# A nanobody loop against the KaiB surface, replacement by replacement

## The surface and the parent sequence

The surface covered by the binder is a shallow patch of the circadian clock protein KaiB from a Chitinophagaceae bacterium. One side is a strand running from Leu55 to Asp59, and the other is a helix carrying Met35, Ile38, Ser39, Arg42 and Glu46. Loop residues Gly29, Ser30 and Gln63 lie at the margins, with Gln62 at the end of a second helix. The patch is therefore mixed: greasy at Ile38, Leu55 and Val57, charged at Arg42, Glu46 and Asp59.

Target sequence: MKKKDSDSSSSPVPPPGSARLVLKLYITGSSLNSMRSISNLREICEEHFPGRYSLQVIDVYQQPEVASKEQIVALPLLIKKSPGAERRLIGDMSDRAKVLHVLST

The binder is a nanobody, and its residues are numbered sequentially along the chain shown.

Starting binder sequence: QVQLQESGGGLVQAGGSLTLSCAVSGLVFRVRVVGWFRQAPGKEREFVAAIRWRSGSTYYTDSVKGRFTISRDNAKNTVFLQMNSLKPEDTAVYYCAASELEITGLLDLEVLYRYWGQGTQVTVSS

Computed backbone of the complex, before any changes:
Amino acid sequence: MKKKDSDSSSSPVPPPGSARLVLKLYITGSSLNSMRSISNLREICEEHFPGRYSLQVIDVYQQPEVASKEQIVALPLLIKKSPGAERRLIGDMSDRAKVLHVLST
Amino acid sequence: QVQLQESGGGLVQAGGSLTLSCAVSGLVFRVRVVGWFRQAPGKEREFVAAIRWRSGSTYYTDSVKGRFTISRDNAKNTVFLQMNSLKPEDTAVYYCAASELEITGLLDLEVLYRYWGQGTQVTVSS
């Protein structure tokens, strides 16, 4: 049997045309990890969720009250607000598999 | 799929004025911020000014405040940089750049800007 429908089920992908990912990325100004996190996350989102995400970038230096409100203990921080359960990932987003896991669950 | 084309560069005497234009085309609905950067010979590219597409809020680097004005023509999808009281230090290639990201806070980081024009030369003679 040479139908393709069975081989595509082994990879986690979001449903096409489904709910938009709502993402917030908290950074510390122009730090190296902050700049890497922006670049890495944008690349992953454009590759895997083109047109199906919104990404807000928030500089904690400009809004320091946000750190206590969101209980932020380390930066950069990705928060997936929706769909599904809220998920968090700290770091520069360089581990693509880990980022994709967070975005897909 | 957003295209940016700068125009309006040239040679001008110190104390003079020049207006740069950035025509925005393609998937314009993705654009959230348009900014200007510049690169002088032998230096790193630096932020000059930005405007938020929806609100029209403007931001400037300190060295150009009071001399440069960024604005947008809503009817033509064009962003302008009016440069007054030009100094030899303003000599650079000026780049228009655009971002699709919703940004709260700083607009001066190059990594925020996905789309870039080819640049236009501004030369200010003393």

Nearly all of its contacts came from the third binding loop, CDR3. Binder residues Glu102 and Thr104 paired backbone to backbone with the target strand. Binder Leu101, Val111 and Leu112 packed against hydrophobic target residues. Binder Glu100 formed a salt bridge with target Arg42, while binder Arg30 and Arg114 did so with target Glu46.

Structures and binding effects alike were computed, the latter from how a structure prediction model scored each interface; nothing was measured.

## Glu102Arg with Leu106Ile

The variant assessed here carried Glu102Arg and Leu106Ile, and its predicted binding was stronger than that of the parent sequence. Both positions are in CDR3. Glu102 had paired with the backbones of target Leu55 and Val57 and packed on Gln56; Arg102 kept the packing but paired only with Val57. Leu106 had touched Gly29, Asp59 and Gln62, whereas Ile106 packed on Asp59 alone. The contacts, if anything fewer, do not explain the gain, and the two replacements were not separated. Both were carried forward.

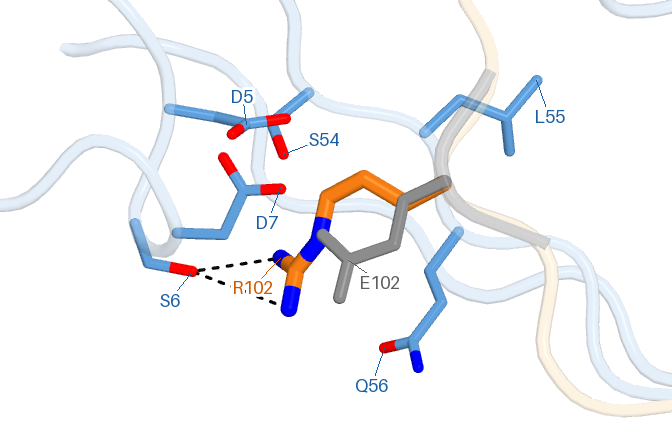
Close-up of Glu102Arg, with the old binder laid onto the new pose, the old side chain in gray, the new one in orange, and target residues Asp5, Ser6, Asp7, Ser54, Leu55 and Gln56 in blue. Dashes in these pictures mark polar contacts in a single prediction; the text follows the consensus of the predictions, so the two can differ.

## Glu100Asp

As a result of Glu100Asp, predicted affinity toward the target was lost. Glu100, near the start of CDR3, had made a salt bridge with target Arg42 while sitting close to the like charge of Glu46. Asp100 made no lasting contact with the target, although binder Arg102 gained a hydrogen bond to Gln56. The charge was unchanged, so the likely reason is length: the shorter acid no longer reached Arg42. The parent sequence kept Glu100.

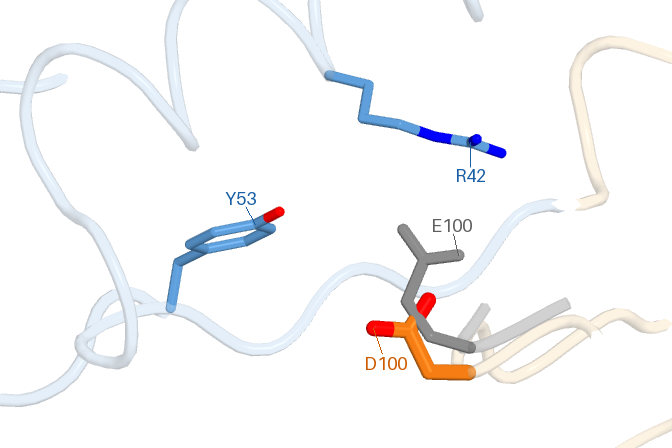
Close-up of Glu100Asp, with target residues Arg42 and Tyr53.

## Leu112Val

With Leu112Val set against the parent sequence, the two were predicted to be equivalent. Leu112, late in CDR3, had packed on target Ile38 while its backbone hydrogen-bonded to Arg42. Val112 kept the backbone bond but not the packing. Elsewhere, binder Ile103 gained packing on Val57 and Leu109 on Met35, while Leu101 lost Leu55 and Thr104 lost its contacts with Gln56 and Ile58. A smaller side chain that is still hydrophobic was probably tolerable here. Leu112 stayed in the parent sequence.

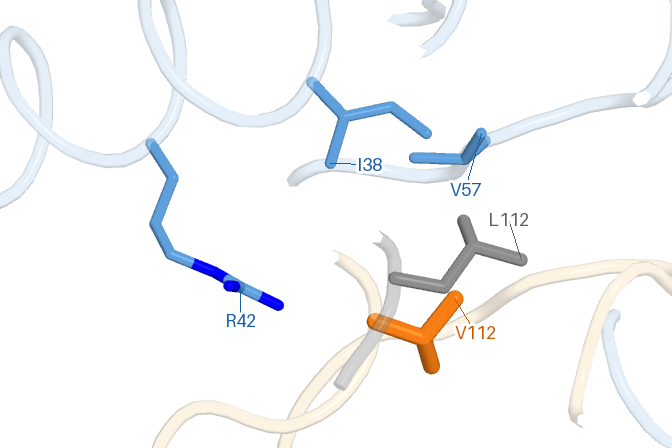
Close-up of Leu112Val, with target residues Ile38, Arg42 and Val57.

## Arg102Trp

Following Arg102Trp, the modelled complex showed severely impaired binding. Arg102 had packed on target Gln56 and paired through its backbone with Val57. With Trp102 the model could not settle on a reliable placement of the binder, so there are no new contacts to read, and the cause remains open. Arg102 was retained.

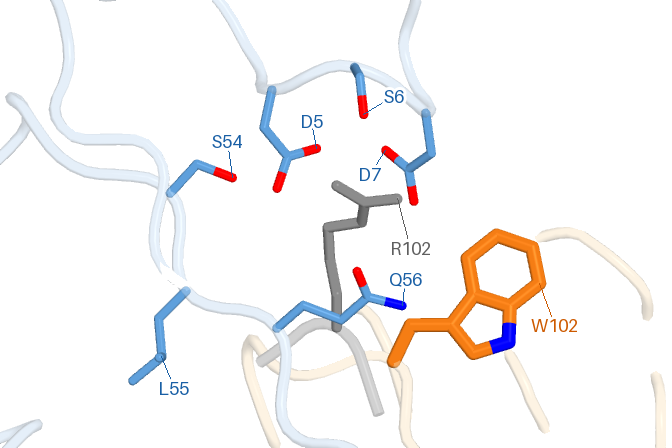
Close-up of Arg102Trp, with the variant laid onto the earlier design's pose and target residues Asp5, Ser6, Asp7, Ser54, Leu55 and Gln56.

## Leu112Gln

The Leu112Gln variant was assessed next, and its predicted binding was far weaker than that of the parent sequence. Leu112 had supplied packing on target Ile38 and a backbone hydrogen bond to Arg42. Gln112 left the model without a trustworthy pose, so no replacement contacts can be described. The likely problem is polarity, since a glutamine side chain is poorly suited to a spot facing Ile38, where valine had been tolerated. Leu112 was kept.

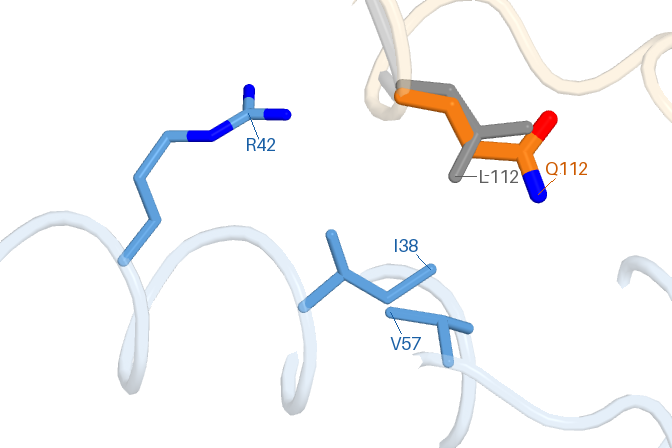
Close-up of Leu112Gln, with target residues Ile38, Arg42 and Val57.

## Phe29Asp with Gly105Asp

As a result of Phe29Asp and Gly105Asp together, predicted affinity toward the target was lost by a wide margin. Position 29, in CDR1, had no stable contact with the target before or after. Gly105, in CDR3, had only grazed Asp59 and Gln62; Asp105 hydrogen-bonded to Gln63. The binder shifted, and neighboring Thr104 lost its packing on Ile58 and its backbone pairing with Asp59. Placing an acid near target Asp59 may have caused repulsion, though the pair was never split. Neither replacement was kept.

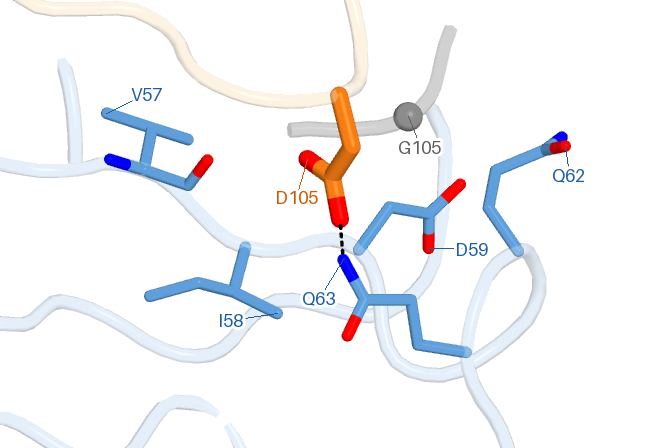
Close-up of Gly105Asp, with target residues Val57, Ile58, Asp59, Gln62 and Gln63.

## Arg102Leu with Ile106Asn

Compared with the parent sequence, the Arg102Leu and Ile106Asn variant came out worse in the prediction. Leu102 still packed on target Gln56 and paired with the backbones of both Leu55 and Val57, one more than Arg102 had managed. Asn106 packed on Gln62 instead of Asp59. These contacts do not account for the loss, and nothing showed which replacement was responsible. Arg102 and Ile106 remained in the parent sequence.

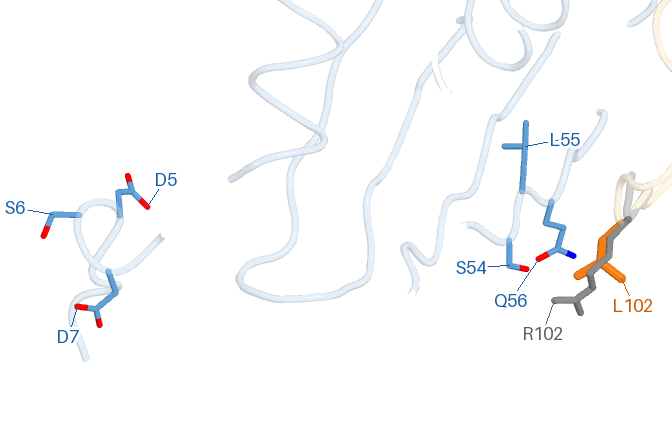
Close-up of Arg102Leu, with target residues Asp5, Ser6, Asp7, Ser54, Leu55 and Gln56.

## Ile103Leu

Following Ile103Leu, the predicted binder–target complex showed improved binding. Ile103, in the middle of CDR3, had made only slight contact with target Val57. Leu103 packed firmly on Val57 and paired through its backbone with Asp7, in the target's N-terminal stretch. Binder Arg52 also came to rest on Ser6 and Asp7, and Arg102 hydrogen-bonded to Ser54. Since leucine and isoleucine are equal in size and similarly greasy, the gain probably reflects side-chain shape. Leu103 joined the parent sequence.

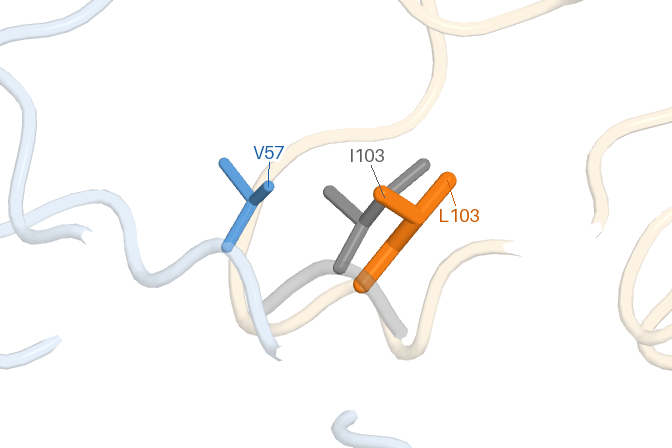
Close-up of Ile103Leu, with target residue Val57.

## Arg102Asn with Ile106Leu

The next variant carried Arg102Asn and Ile106Leu, and its predicted binding was weaker than that of the parent sequence. Asn102 preserved the backbone pairing with target Leu55 and Val57 and the packing on Gln56, but lost the hydrogen bond to Ser54. Ile106 had packed on Ile27, Gly29 and Asp59; Leu106 kept only Gly29. The binder also shifted, costing Arg32 its salt bridge with Asp7 and Arg52 its contacts with Ser6 and Asp7. Lost hydrophobic contact with Ile27 may have contributed, but the replacements were not tested apart. Neither was adopted.

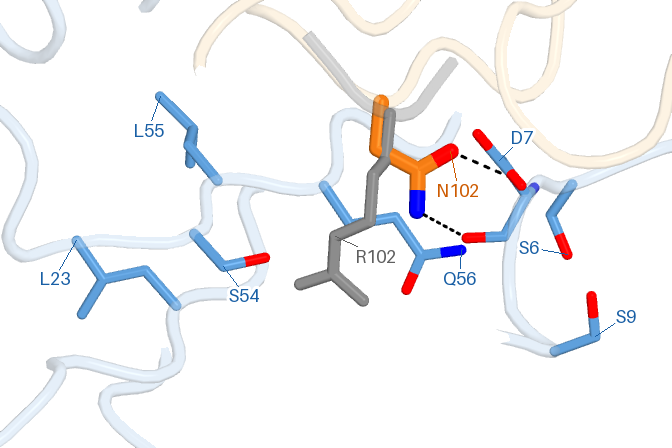
Close-up of Arg102Asn, with target residues Ser6, Asp7, Ser9, Leu23, Ser54, Leu55 and Gln56.

## Val111Gly

As a result of Val111Gly, predicted affinity toward the target was lost, and heavily. Val111, in the later part of CDR3, had packed on Met35, Ile38 and Ser39 of the target helix. Gly111 retained the backbone hydrogen bond to Arg42 but had no side chain to cover the helix. Binder Leu109 picked up Met35, while contacts with Asp5 and Asp7 fell away. The missing hydrophobic side chain is the most probable reason. Val111 stayed.

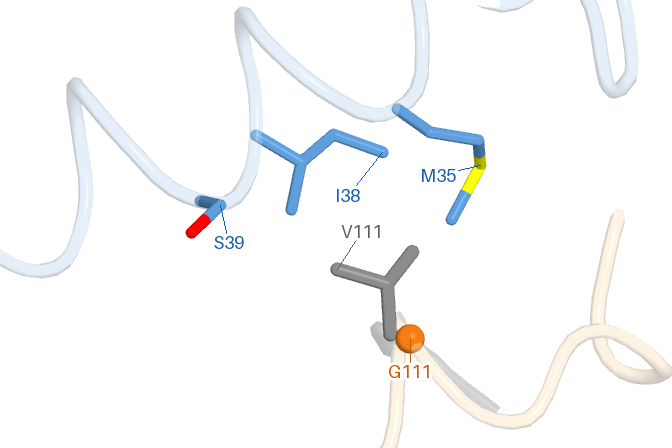
Close-up of Val111Gly, with target residues Met35, Ile38 and Ser39.

## Glu100Gln with Arg114Gln

Set against the parent sequence, the Glu100Gln and Arg114Gln variant was predicted to be equivalent. Glu100 had bridged to target Arg42 beside the like-charged Glu46; Gln100 hydrogen-bonded to Glu46 and Tyr53 instead. Arg114, near the end of CDR3, had packed on Arg42 and formed a salt bridge with Glu46, and Gln114 kept only the packing. Some contacts with Ser54 and Asp7 also disappeared. The new neutral hydrogen bonds may have offset the lost charge pairs. Glu100 and Arg114 were retained for the time being.

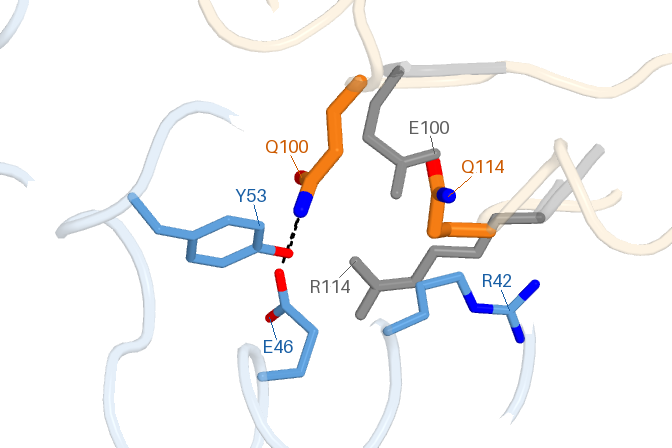
Close-up of Glu100Gln and Arg114Gln, with target residues Arg42, Glu46 and Tyr53.

## Arg32His with Leu103Gly

Following Arg32His and Leu103Gly, the modelled complex showed severely impaired binding. Arg32, in CDR1, had made a salt bridge with target Asp7, while His32 had no durable contact. Leu103 had packed on Val57 and paired with Asp7; Gly103 merely brushed Gln56. The pose moved, and Arg102 lost its backbone pairing with Val57. Removing the greasy side chain at 103 probably hurt, but the histidine came with it and the shares are unknown. The parent sequence was unchanged.

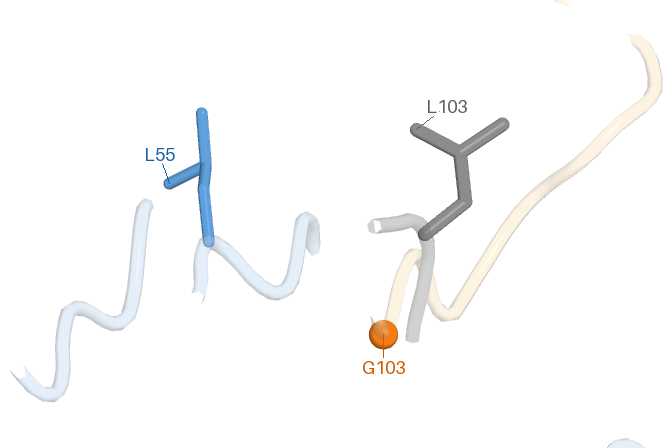
Close-up of Leu103Gly, with the old binder laid onto the new pose and target residue Leu55.

## Leu112Asn with Arg114Tyr

The variant with Leu112Asn and Arg114Tyr was assessed next, and its predicted binding was far weaker than that of the parent sequence. Asn112 had only marginal contact with target Ile38 and lost the backbone hydrogen bond to Arg42. Tyr114 packed on Arg42 but could not replace the salt bridge to Glu46. The pose shifted, and Thr104 lost its pairing with Asp59. A polar side chain facing Ile38 is a plausible culprit, as with glutamine there, although Tyr114 may have contributed. Both replacements were dropped.

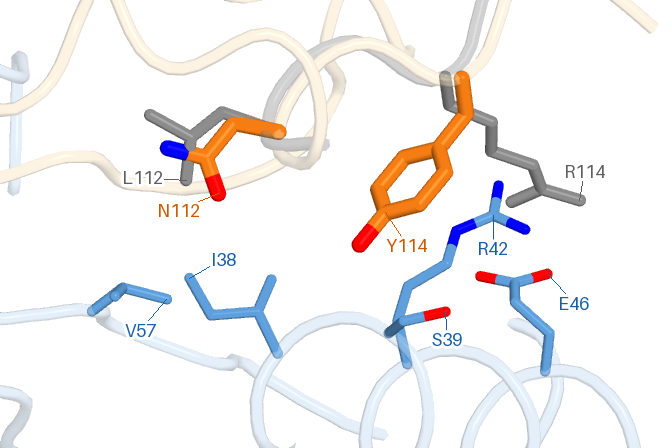
Close-up of Arg114Tyr and Leu112Asn, with target residues Ile38, Ser39, Arg42, Glu46 and Val57.

## Leu103Tyr with Asp108Ser

As a result of Leu103Tyr and Asp108Ser, predicted affinity toward the target was lost. Tyr103 still packed on target Val57 but gave up the backbone pairing with Asp7. Position 108, also in CDR3, had no settled contact in either form. Further away, Arg32 lost its salt bridge with Asp7, and binder Tyr59 its hydrogen bond to Asp5. Tyrosine's greater bulk may have suited the site less well than leucine, but the two replacements were not separated. Leu103 and Asp108 stayed.

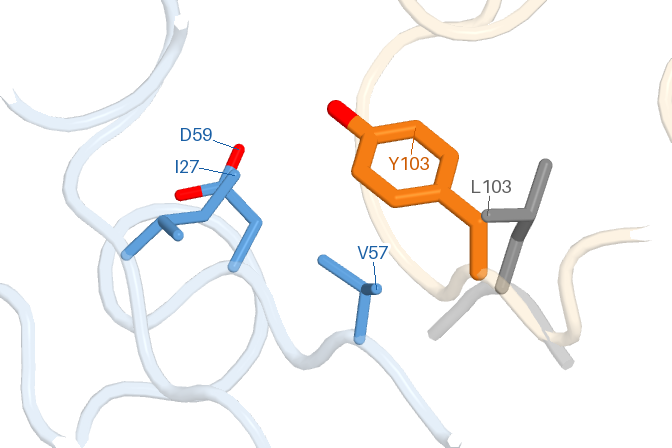
Close-up of Leu103Tyr, with target residues Ile27, Val57 and Asp59.

## Arg114His

Measured against the parent sequence, Arg114His was predicted to be worse. Arg114 had packed on target Arg42 and bridged to Glu46. His114 packed on Arg42 and hydrogen-bonded to it, but the salt bridge was gone. So was the one between binder Glu100 and Arg42, along with contacts to Ser54 and Asp7. Histidine carries positive charge less reliably than arginine, which probably weakened the pull toward Glu46 with nothing to make up for it. Arg114 was kept.

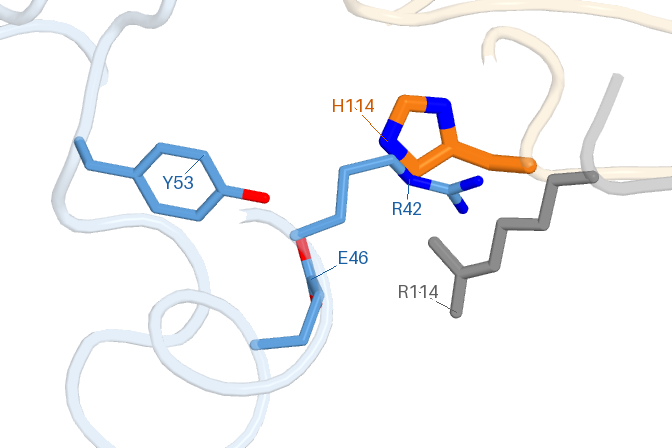
Close-up of Arg114His, with target residues Arg42, Glu46 and Tyr53.

## Leu101Trp with Arg114Gln

Following Leu101Trp and Arg114Gln, the predicted complex showed improved binding. Leu101, early in CDR3, had packed on target Arg42 and Leu55. Trp101 covered Ile38, Arg42, Leu55 and Val57 and hydrogen-bonded to Tyr53. Gln114 packed on Arg42 without the former salt bridge to Glu46. As the pose shifted, Leu112 gained Val57, while Arg52 lost its contacts with Asp5, Ser6 and Asp7. The large aromatic surface of tryptophan is a likely source of the gain, though Gln114 arrived with it. Both entered the parent sequence.

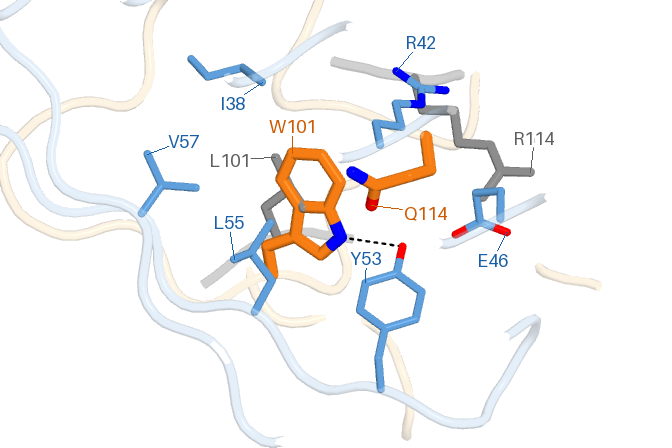
Close-up of Leu101Trp and Arg114Gln, with target residues Ile38, Arg42, Glu46, Tyr53, Leu55 and Val57.

## Glu100Leu with Leu109Val

The variant assessed here combined Glu100Leu and Leu109Val, and its predicted binding was on par with that of the parent sequence. In this background Glu100 no longer bridged to target Arg42 and merely sat near the like charge of Glu46; Leu100 had no consistent contact. Leu109, in CDR3, had packed on Ser30, and Val109 packed on Met35 instead. With its salt bridge already gone, the acid at 100 probably had little left to contribute. Neither replacement was carried forward.

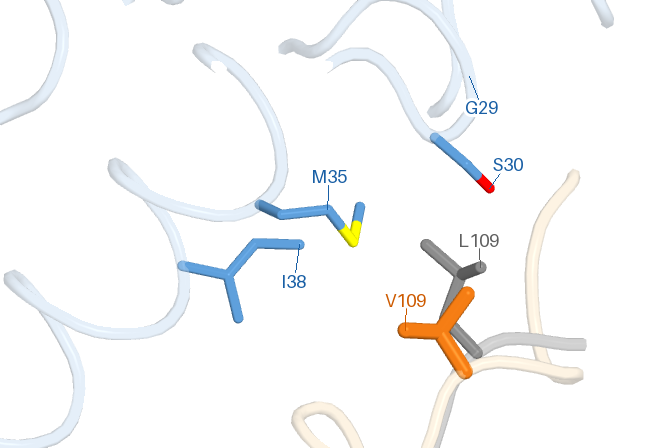
Close-up of Leu109Val, with target residues Gly29, Ser30, Met35 and Ile38.

## Arg102Glu

As a result of Arg102Glu, predicted affinity toward the target was neither gained nor lost. Arg102 and Glu102 made the same contacts: backbone pairing with target Leu55 and Val57, and packing on Gln56. Reversing the charge made no visible difference, probably because the backbone does most of the work here. Arg102 was retained.

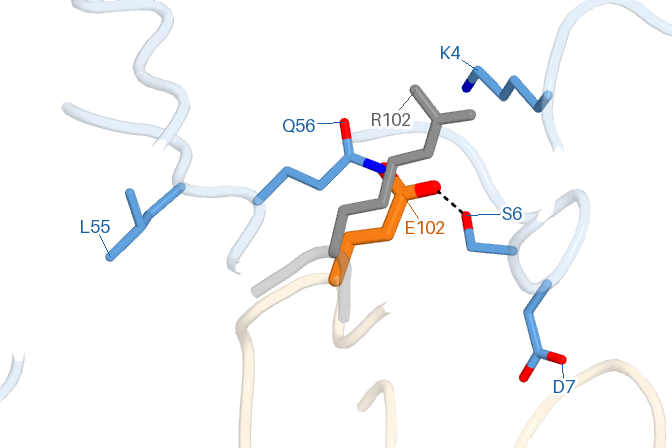
Close-up of Arg102Glu, with target residues Lys4, Ser6, Asp7, Leu55 and Gln56.

## Arg102Tyr

Arg102Tyr, compared with the parent sequence, was predicted to be equivalent. Tyr102 kept the pairing with target Leu55 and Val57 and the packing on Gln56, and added packing on Pro12. That extra aromatic contact brought no predicted benefit, in keeping with a position governed mainly by its backbone. Arg102 remained.

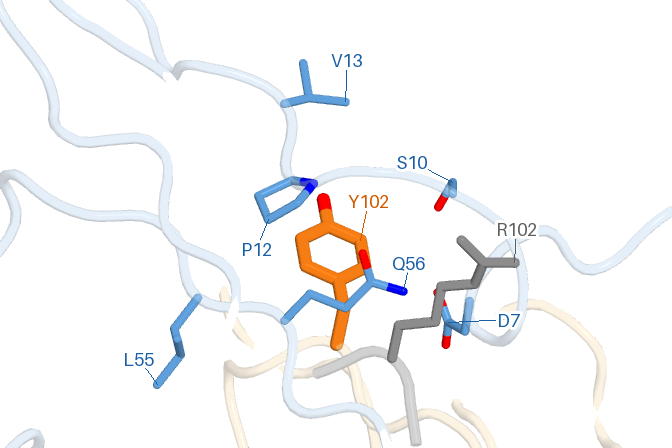
Close-up of Arg102Tyr, with target residues Asp7, Ser10, Pro12, Val13, Leu55 and Gln56.

## The resulting binder

The best design overall was the parent sequence as it stood after Leu101Trp with Arg114Gln. It differs from the starting binder by Leu101Trp, Glu102Arg, Ile103Leu, Leu106Ile and Arg114Gln, and its predicted binding was far stronger.

Final binder sequence: QVQLQESGGGLVQAGGSLTLSCAVSGLVFRVRVVGWFRQAPGKEREFVAAIRWRSGSTYYTDSVKGRFTISRDNAKNTVFLQMNSLKPEDTAVYYCAASEWRLTGILDLEVLYQYWGQGTQVTVSS

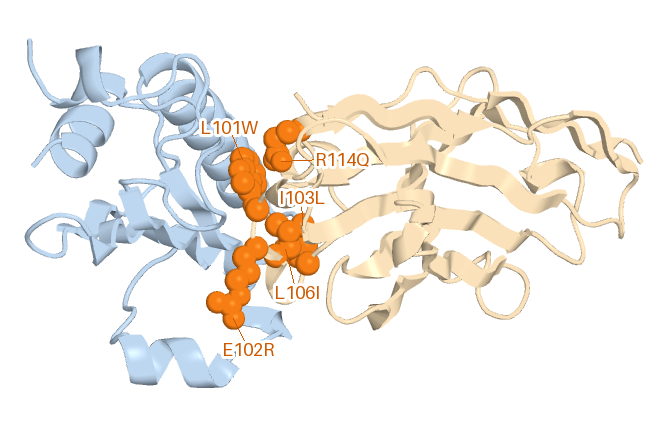
The whole final complex, with the target in pale blue, the binder in pale orange, and the side chains that differ from the starting binder shown as orange spheres.

## What this surface wants from a binder

The predictions favor a CDR3 that pairs with the target strand at Leu55, Val57 and Asp59 while laying hydrophobic side chains against Ile38 and Val57. Binder positions 102 and 104 supply the pairing. At 102 the side chain seems secondary: arginine, glutamate and tyrosine were equivalent in the later background, although tryptophan failed badly in an earlier one.

Position 103 favors leucine, which beat isoleucine directly; glycine and tyrosine did worse, but each with a second replacement. Position 111 needs a side chain that covers the helix, as valine does and glycine cannot. Position 112 should stay hydrophobic: leucine and valine were equivalent, while glutamine alone, and asparagine in a pair, were far worse. At 101, a broad aromatic such as tryptophan looks best, with the reservation that it was tested only alongside Gln114.

Charge near target Arg42 and Glu46 depends on context. Shortening Glu100 to aspartate was costly while its salt bridge existed, yet glutamine and leucine were tolerated there in pairs. Arg114 did not tolerate histidine alone, but glutamine was acceptable when position 100 or 101 changed too. Isoleucine at 106 is a reasonable choice, though it was never tested apart from 102. Finally, the predictions advise against polar side chains facing Ile38 and, more tentatively, against an added acid at 105, close to target Asp59.